User: The target is an N-acetyltransferase from Geodermatophilaceae: MRGVRGRRLPLRGAAGGHALGPGAGARAAGRSDPGPRRLVVTGPRLRVPTAADADRWSELFDDAAVMRFIGSGEVRDRPYYAGLVQRQQELAGATGLCLFSVVVDGEVVGFAGIHPWSHPWGPTGSLEAGWRLGRRFWGRGLATAAARAAVGLARERGVDRLVSMVHAENAASAAVARRLGMTPSALHRSPDGAPVQEFGLLLG

The starting design is an antibody Fv: VH: EVQLLESGGGLVQPGGSLRLSCAASGFTFERAGTSWVRQAPGKGLEWVSAILPDGSKTYYADSVKGRFTISRDNSKNTLYLQMNSLRAEDTAVYYCAKSDIRGTYWGQGTLVTVSS VL: DIQMTQSPSSLSASVGDRVTITCRASQSVEIYLNWYQQKPGKAPKLLIYAAKNLQSGVPSRFSGSGSGTDFTLTISSLQPEDFATYYCQQLYSARSLTFGQGTKVEIK

The predicted pose of the binder on its target:
């Protein structure tokens, strides 16, 4: 595990076990995939993760660079992702929103979605937009496209505001947030002292 | 606009069966969790059953386990509740529900009366 | 399963009174708690979603607060049309989408 410091995660809110914000996969927000000149470019598809996706998420995020700004930077094991996927299925069934698997050309490349900020620090009770892609999918604009799709699903459900909590040093994720039209607001300190920038978005 | 139209209620004797249907429109049905909620005369709201968007898992209140079966047909945008071994205490208005972060959207309900 | 316990079961109050209704979950439901108003013979109407967000068209005298296990619905100045039964519902998991038992508010 690369770059991990301290016992508690220095990153935004990961102590709660939430799959918060993008890993280093936010680098992917730097490019779009324009395709042929006249083609209507459809973004990546979002779907509720299946039980099989737990193996795929575990593989995609078995990478210290992806996890660098997530909690302690700790790479998590397969049982962790099995539990996370099950939680997302239950949340989708209850609310229509979760961390969705991001599918590109029939392949799961990460997740993006809407989940609560349930930590006692920061904007407790707010809904957070988050994204995380496997490292090999960075630099293609996929994080921004997936996050836009997730915001669209939240808008369809009548959500009126979202936040994204981004480690202050995670410039790639901050760029994704800005491309979504989010604006910075409060600056927070995690329990471990990490600086975390809140971004806000009002939905129509 | 979200619409949920329940049907199949009626009068049935104890031990009998009914199947409720719910036609859904105005949202992407296969992405929504759906459920049945009932309310007995003069009583509170009681969650009865839920089913995941893809139909892969079903959940039941203890009071109906083994007697009721929830199902969905995503190709027809329809939710079902098969009710067997009905009892007098199952008498209620049954609501089809779509659960959403902005709350439960419900139909107008269909009355089930279980009486000899 | 997550049990939802409302308090009180019923209350009587005068027009203009501040009314407070509480809902306690047997385990954390984070922010996934809704409040509904139901009048006799009608389907429930959403008042508050995600613990604190006022639904469009609901008067500002209604407010919600709380997270985790303890939640409150407040009516700051009770009006004659607020005579109804109020329910909380947790939407934490599709495994169980349980309601509180209800609080009947009677206006004198």
């Amino acid at each position: 595990m690369r770059g991990v410091r301290g016992r508690r995660l220095p990153l935004r809110g990961a102590a709660g076990g939430h799959a918060l914000g993008p890993g280093a996969g936010a680098r992917a927000a730097g490019r779009s995939d324009p395709g042929p000149r006249r083609l209507v470019v459809t973004g990546p598809r979002l779907r509720v993760p299946t039980a099989a996706d737990a193996d795929r998420w575990s593989e995609l995020f078995d990478d210290a660079a992806v996890m660098r700004f997530i909690g302690s930077g700790e790479v998590r094991d397969r049982p962790y992702y099995a539990g996370l996927v099950q939680r997302q299925q239950e949340l989708a069934g209850a609310t229509g929103l979760c961390l969705f698997s991001v599918v590109v050309d029939g392949e799961v490349v990460g997740f993006a979605g809407i989940h609560p900020w349930s930590h006692p620090w920061g904007p407790t009770g707010s809904l957070e937009a988050g994204w995380r892609l496997g490292r090999r999918f960075w630099g293609r604009g996929l994080a921004t496209a997936a996050a836009r799709a997730a915001v669209g699903l939240a808008r369809e459900r009548g959500v009126d505001r979202l936040v994204s909590m981004v480690h202050a040093e995670n410039a790639a994720s901050a760029a994704v947030a800005r491309r979504l039209g989010m604006t910075p607001s409060a600056l927070h300190r995690s329990p471990d002292g990490a600086p975390v920038q809140e971004f806000g978005l009002l939905l129509g | 606009e979200v619409q949920l139209l329940e049907s199949g209620g009626g009068l049935v004797q104890p031990g009998g069966s009914l199947r409720l249907s719910c036609a859904a429109s105005g949202f992407t049905f296969e992405r929504a969790g759906t459920s049945w909620v009932r309310q007995a005369p003069g009583k509170g709201l009681e969650w009865v059953s839920a089913i995941l968007p893809d139909g892969s898992k079903t959940y039941y209140a203890d009071s109906v386990k083994g007697r009721f079966t929830i199902s969905r047909d995503n190709s027809k945008n329809t939710l079902y509740l098969q009710m067997n071994s009905l009892r007098a205490e199952d008498t209620a208005v049954y609501y089809c529900a779509k659960s959403d972060i902005r709350g439960t959207y419900w139909g107008q309900g269909t009355l089930v009366t279980v009486s000899s | 399963d997550i049990q939802m316990t409302q308090s009180p079961s019923s209350l009587s109050a005068s027009v203009g009174d501040r009314v407070t209704i509480t809902c306690r979950a047997s385990q954390s439901v984070e922010i996934y708690l809704n409040w509904y108003q139901q009048k006799p013979g009608k389907a429930p109407k959403l008042l508050i979603y995600a613990a604190k967000n006022l639904q469009s068209g609901v008067p500002s005298r209604f407010s919600g607060s709380g997270s985790g296990t303890d939640f409150t619905l407040t009516i700051s100045s009770l009006q004659p049309e607020d005579f109804a039964t109020y329910y909380c519902q947790q939407l934490y998991s599709a495994r169980s989408l349980t309601f509180g038992q209800g609080t009947k508010v009677e206006i004198k």

How does it sit?

Expert: Binder residues carry a VH or VL label, numbered sequentially along each chain; unlabelled residues are the target's. CDR-L3 lies along the helix spanning Q86 to T95. CDR-H3 meets that helix's end and reaches R157, while CDR-L1 bridges R87 and the region around P116. All structures and binding changes here come from computer prediction, not laboratory measurement.

User: VH R31, in CDR-H1, only grazes G96, L153 and R157. How does VH R31Q alter the interaction?

Expert: The predicted interaction is essentially unaltered. Glutamine makes a backbone hydrogen bond with R157, to no evident benefit, so the starting design remains the parent, the best design so far.

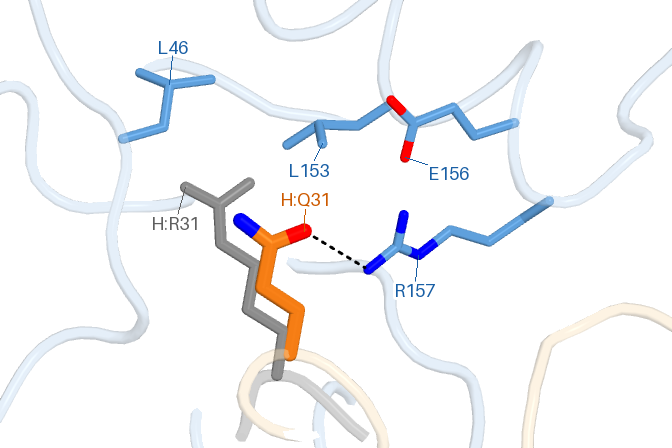
VH R31Q near L153 and R157, with the old side chain gray, the new one orange and target residues blue. Only one of the repeated predictions is pictured each time, with dashes for its possible hydrogen bonds; the text follows the consensus of the predictions, so the two can differ.

User: Would swapping the parent for VH R31W, at that same lightly touching position, improve our hit?

Expert: No, it is a large predicted setback. Tryptophan packs against L46, F100 and L153 and makes a backbone hydrogen bond with R157. Other contacts rearrange: VH R102 gains a salt bridge to D160, but VL E30 loses its bridge to R87. Accommodating the bulky ring may shift the whole Fv.

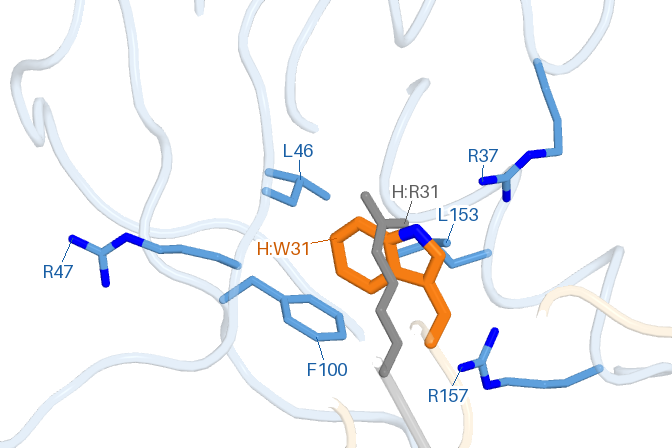
VH R31W with target L46, F100, L153 and R157.

User: VL Y92, in CDR-L3, rests against R87 and makes a backbone hydrogen bond with it. Weaker or stronger with VL Y92V?

Expert: Weaker, by prediction. The hydrogen bond survives, but the packing goes. Valine probably cannot replace a flat ring lying against arginine's long side chain.

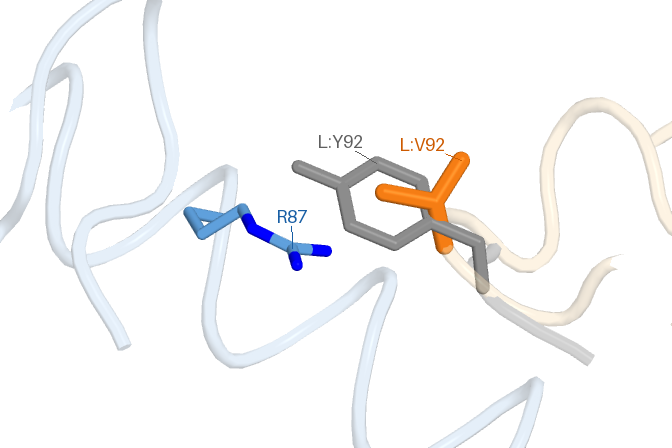
VL Y92V beside target R87.

User: Neighbouring VL L91 just brushes A94 and T95. Does VL L91V enhance binding?

Expert: No, modelled binding is essentially unaltered. Valine brushes the same pair. VH I101 gains contact with R157, and VH D100 loses its backbone hydrogen bond to A94, which therefore seems dispensable.

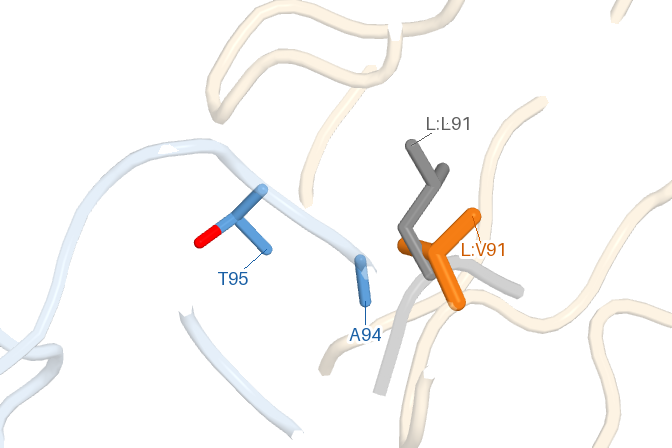
VL L91V near target A94 and T95.

User: Besides that bond to A94, VH D100 in CDR-H3 packs against R157. After VH D100L, how well does the design bind?

Expert: Less well, the prediction suggests. Leucine still meets R157, but the A94 bond goes, and VH S99, VH I101 and VH R102 each lose a contact. Aspartate may help hold the loop's shape, and its charge better suits the nearby arginine.

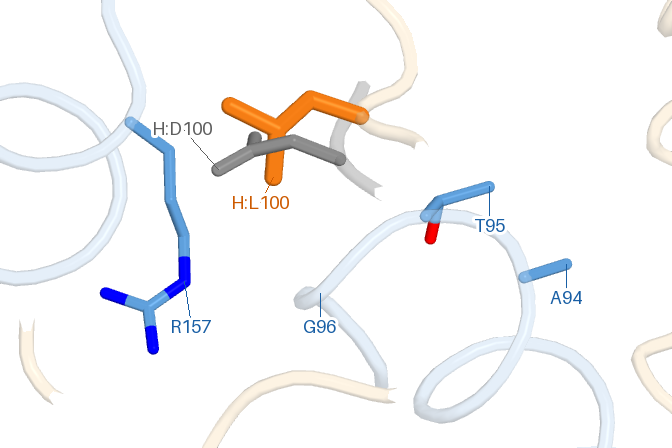
VH D100L with target A94, T95 and R157.

User: Back to VH R31 and its glancing contacts. Is VH R31V a stronger binder, a weaker binder or no change?

Expert: No predicted change. Valine only skims R157, and a few contacts elsewhere disappear without apparent cost. This position seems to tolerate smaller residues, though not tryptophan's bulk.

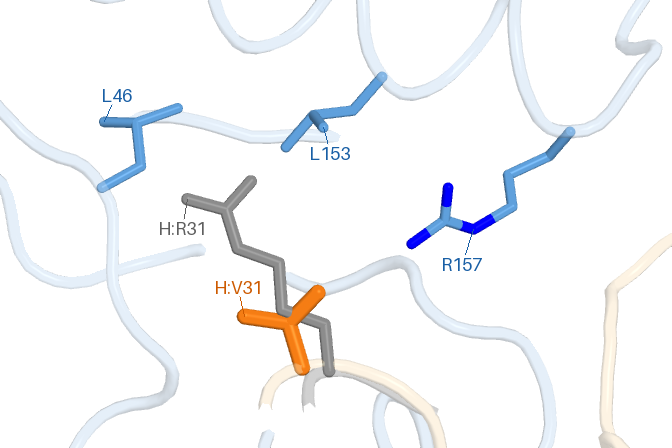
VH R31V near target L46, L153 and R157.

User: VL E30, in CDR-L1, forms a salt bridge with R87 and touches S118. What does VL E30K do to the interaction?

Expert: It diminishes the predicted interaction. Lysine keeps the S118 contact but loses the bridge. Placing a positive charge near R87 probably outweighs the packing gained elsewhere.

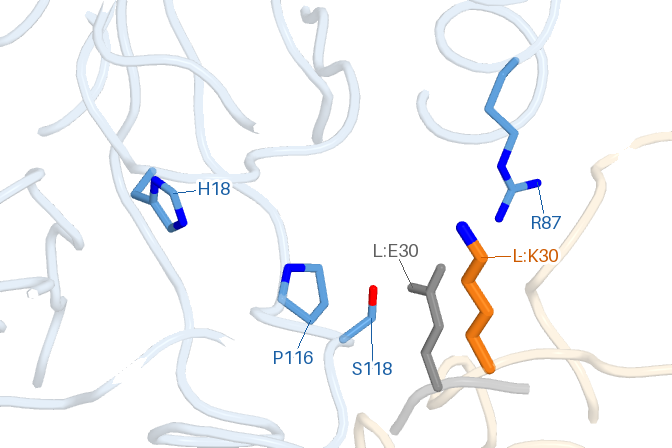
VL E30K with target R87, P116 and S118.

User: VL L97, in CDR-L3, sits against A94. Would VL L97E improve on the parent?

Expert: No, it is a computed setback. Glutamate makes only marginal contact with G93 and A94. It likely gives up a hydrophobic fit, and neither residue offers a countercharge.

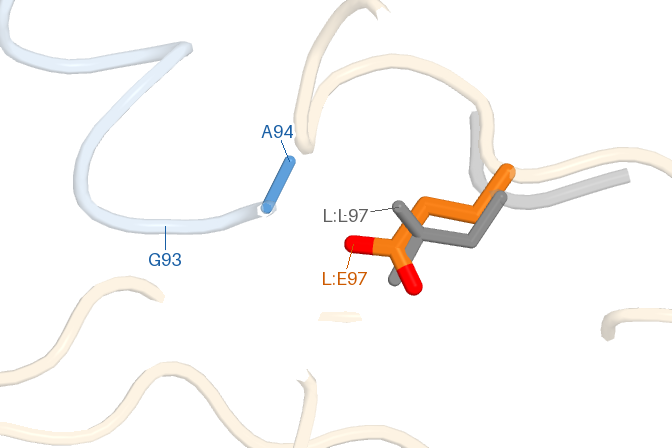
VL L97E near target G93 and A94.

User: VH P53, in CDR-H2, makes faint contact with G93. Weaker or stronger with VH P53I?

Expert: Much weaker in the prediction, with no reliable placement on the target. So faint a contact cannot explain that; proline's rigid backbone may be shaping the loop.

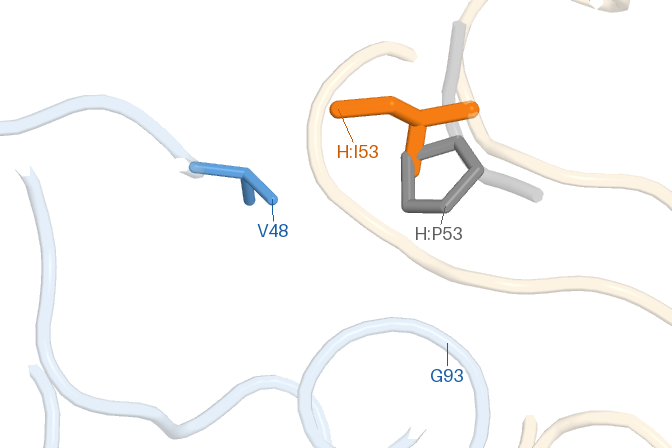
VH P53I laid onto the parent's pose, near target V48 and G93.

User: Returning to VL Y92, which lies against R87, does VL Y92D enhance binding?

Expert: No, predicted binding is greatly diminished, and no dependable binding mode emerges. Aspartate might seem a natural partner for arginine, but together with valine it suggests that the ring's broad surface matters more here than charge.

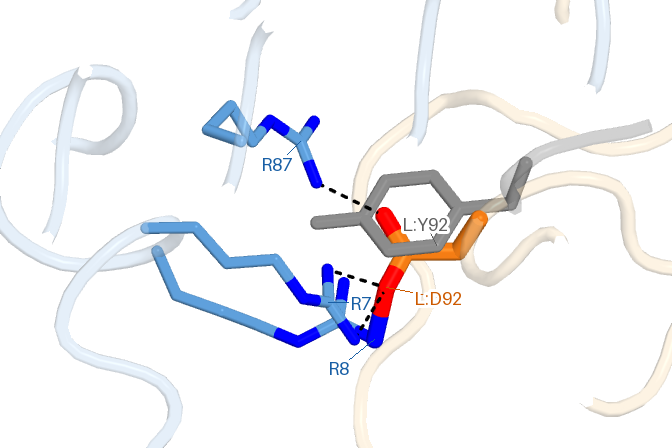
VL Y92D with target R7, R8 and R87.

User: VH S99, in CDR-H3, contacts A94. How well does the design bind after VH S99N?

Expert: Better than before, by prediction. Asparagine keeps that contact and hydrogen bonds to the backbone of G93. VH D100 also gains a salt bridge with R157, although two packing contacts elsewhere go. The longer amide probably reaches a backbone group at the helix end that serine cannot. This variant becomes the parent.

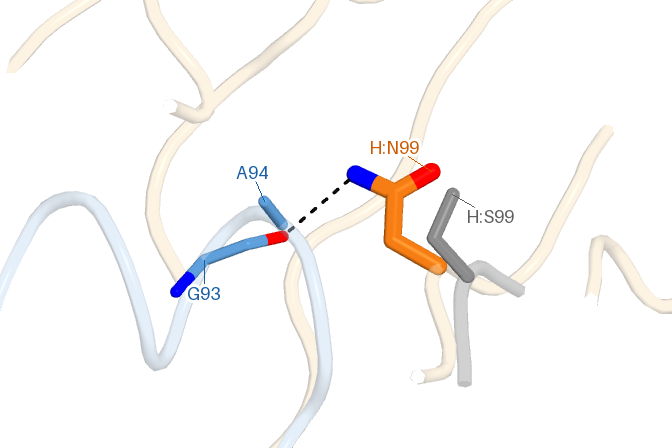
VH S99N with target G93 and A94.

User: VL R95, in CDR-L3, packs against E90 and forms a salt bridge with it. Is VL R95K stronger, weaker or no change?

Expert: No change is predicted. Lysine preserves both interactions, so either long, positive side chain appears to serve. The parent keeps arginine.

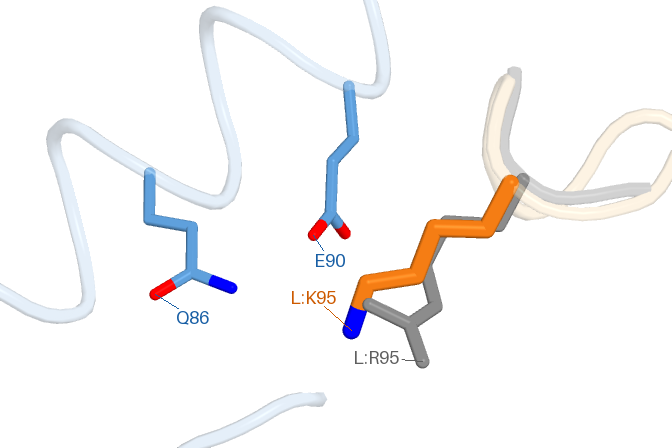
VL R95K with target Q86 and E90.

User: VL A94, next door, has a backbone-to-backbone hydrogen bond with E90 and nestles against the target's G93 and A94. How does VL A94N alter the interaction?

Expert: The modelled interaction is sharply diminished. Asparagine still touches both residues, but the E90 bond is lost. A larger side chain probably pushes the loop's backbone away from the helix.

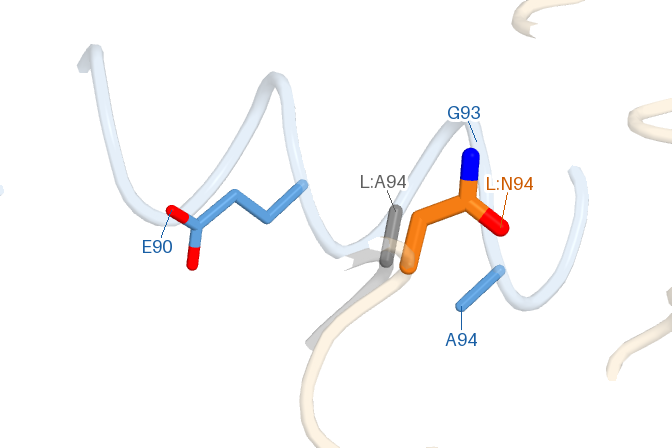
VL A94N with target E90, G93 and A94.

User: VL N53, in CDR-L2, hydrogen bonds to the backbone of G125. Would VL N53S improve our hit?

Expert: No, the prediction is a lateral change. Serine has no consistent target contact, so this peripheral bond seems to add little. The parent stays.

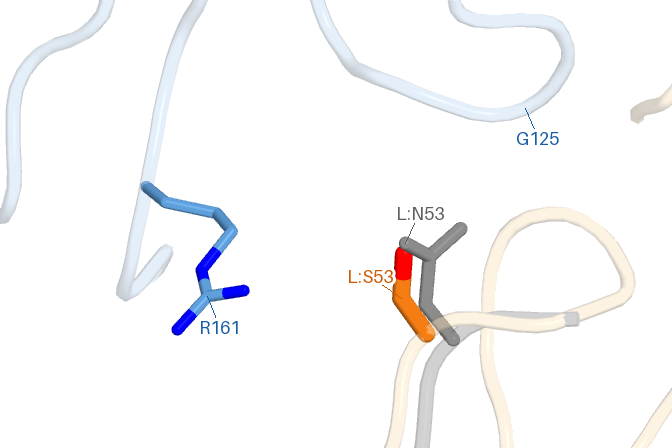
VL N53S near target G125 and R161.

User: VL I31, in CDR-L1, leans on P116 and S118. Weaker or stronger with VL I31V?

Expert: Stronger, as modelled. Valine keeps both contacts and adds G125. VL E30 gains a hydrogen bond to S118, and VH R102 regains its packing against R157. Removing one carbon may let the loop settle closer. This becomes the parent, carrying VH S99N + VL I31V.

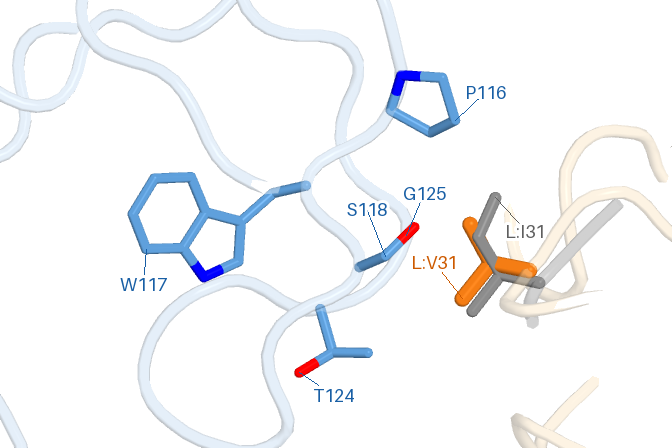
VL I31V with target P116, S118 and G125.

User: Adjacent VL Y32 fits against the target's L91, T95 and P116. Does VL Y32W enhance binding?

Expert: No, computed binding falls steeply. Tryptophan keeps those contacts and adds L127, but VL V31 loses S118 and VL A94 loses the target's A94. The larger ring may wedge the neighbouring loops away.

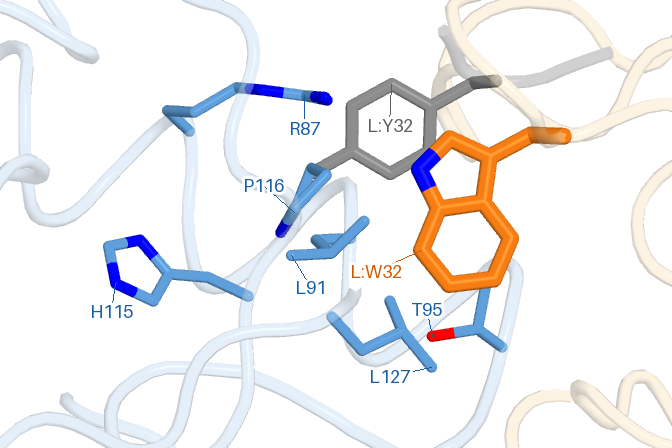
VL Y32W with target L91, T95, P116 and L127.

User: VL L97 still rests on A94. After VL L97F, how well does the design bind?

Expert: Less well, according to the prediction. Phenylalanine touches A94 too, but VL A94 loses its contact there and VH R102 no longer packs against R157. Since glutamate also fares worse, the site probably needs both leucine's hydrophobicity and its size.

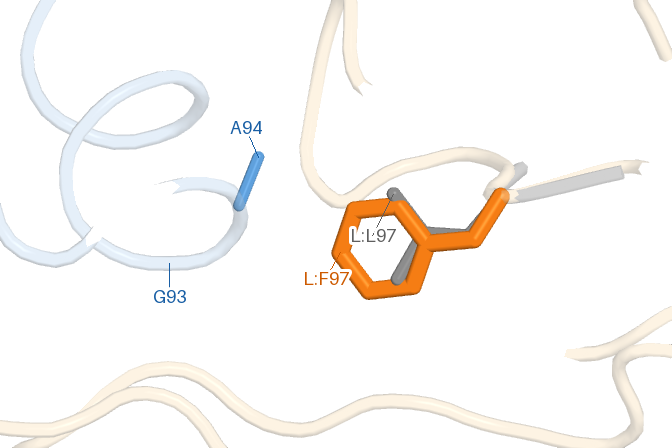
VL L97F near target G93 and A94.

User: Which design is best overall?

Expert: VH S99N + VL I31V, which has a confidently modelled interface and is predicted to bind far better than the start: VH: EVQLLESGGGLVQPGGSLRLSCAASGFTFERAGTSWVRQAPGKGLEWVSAILPDGSKTYYADSVKGRFTISRDNSKNTLYLQMNSLRAEDTAVYYCAKNDIRGTYWGQGTLVTVSS VL: DIQMTQSPSSLSASVGDRVTITCRASQSVEVYLNWYQQKPGKAPKLLIYAAKNLQSGVPSRFSGSGSGTDFTLTISSLQPEDFATYYCQQLYSARSLTFGQGTKVEIK

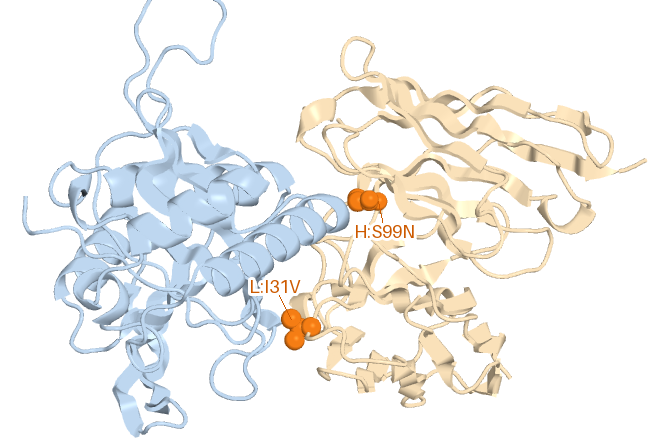
The final complex, with the target pale blue, the binder pale orange and the VH S99N + VL I31V side chains as orange spheres.

User: What does this target want from a binder?

Expert: The predictions favor a close fit along the helix from R87 to T95. R87 suits an acid at VL 30 and tyrosine at VL 92. E90 pairs with arginine or lysine at VL 95 and with the backbone of a small alanine at VL 94. Around the target's G93 and A94, the preferred residues are asparagine at VH 99 and leucine at VL 97.

On the flanks, the predictions favor valine at VL 31 and tyrosine at VL 32 against P116, aspartate at VH 100 beside R157, and proline retained at VH 53. VH I101, VH R102 and VL S93 also make contacts, but no step tests them.

VH 31, VL 53 and VL 91 tolerate the smaller residues tried. The predictions argue against tryptophan at VH 31 or VL 32, extra bulk at VL 94 or VL 97, a positive charge at VL 30, and acids at VL 92 or VL 97. Added contacts help little when they appear to come at the expense of the surrounding fit.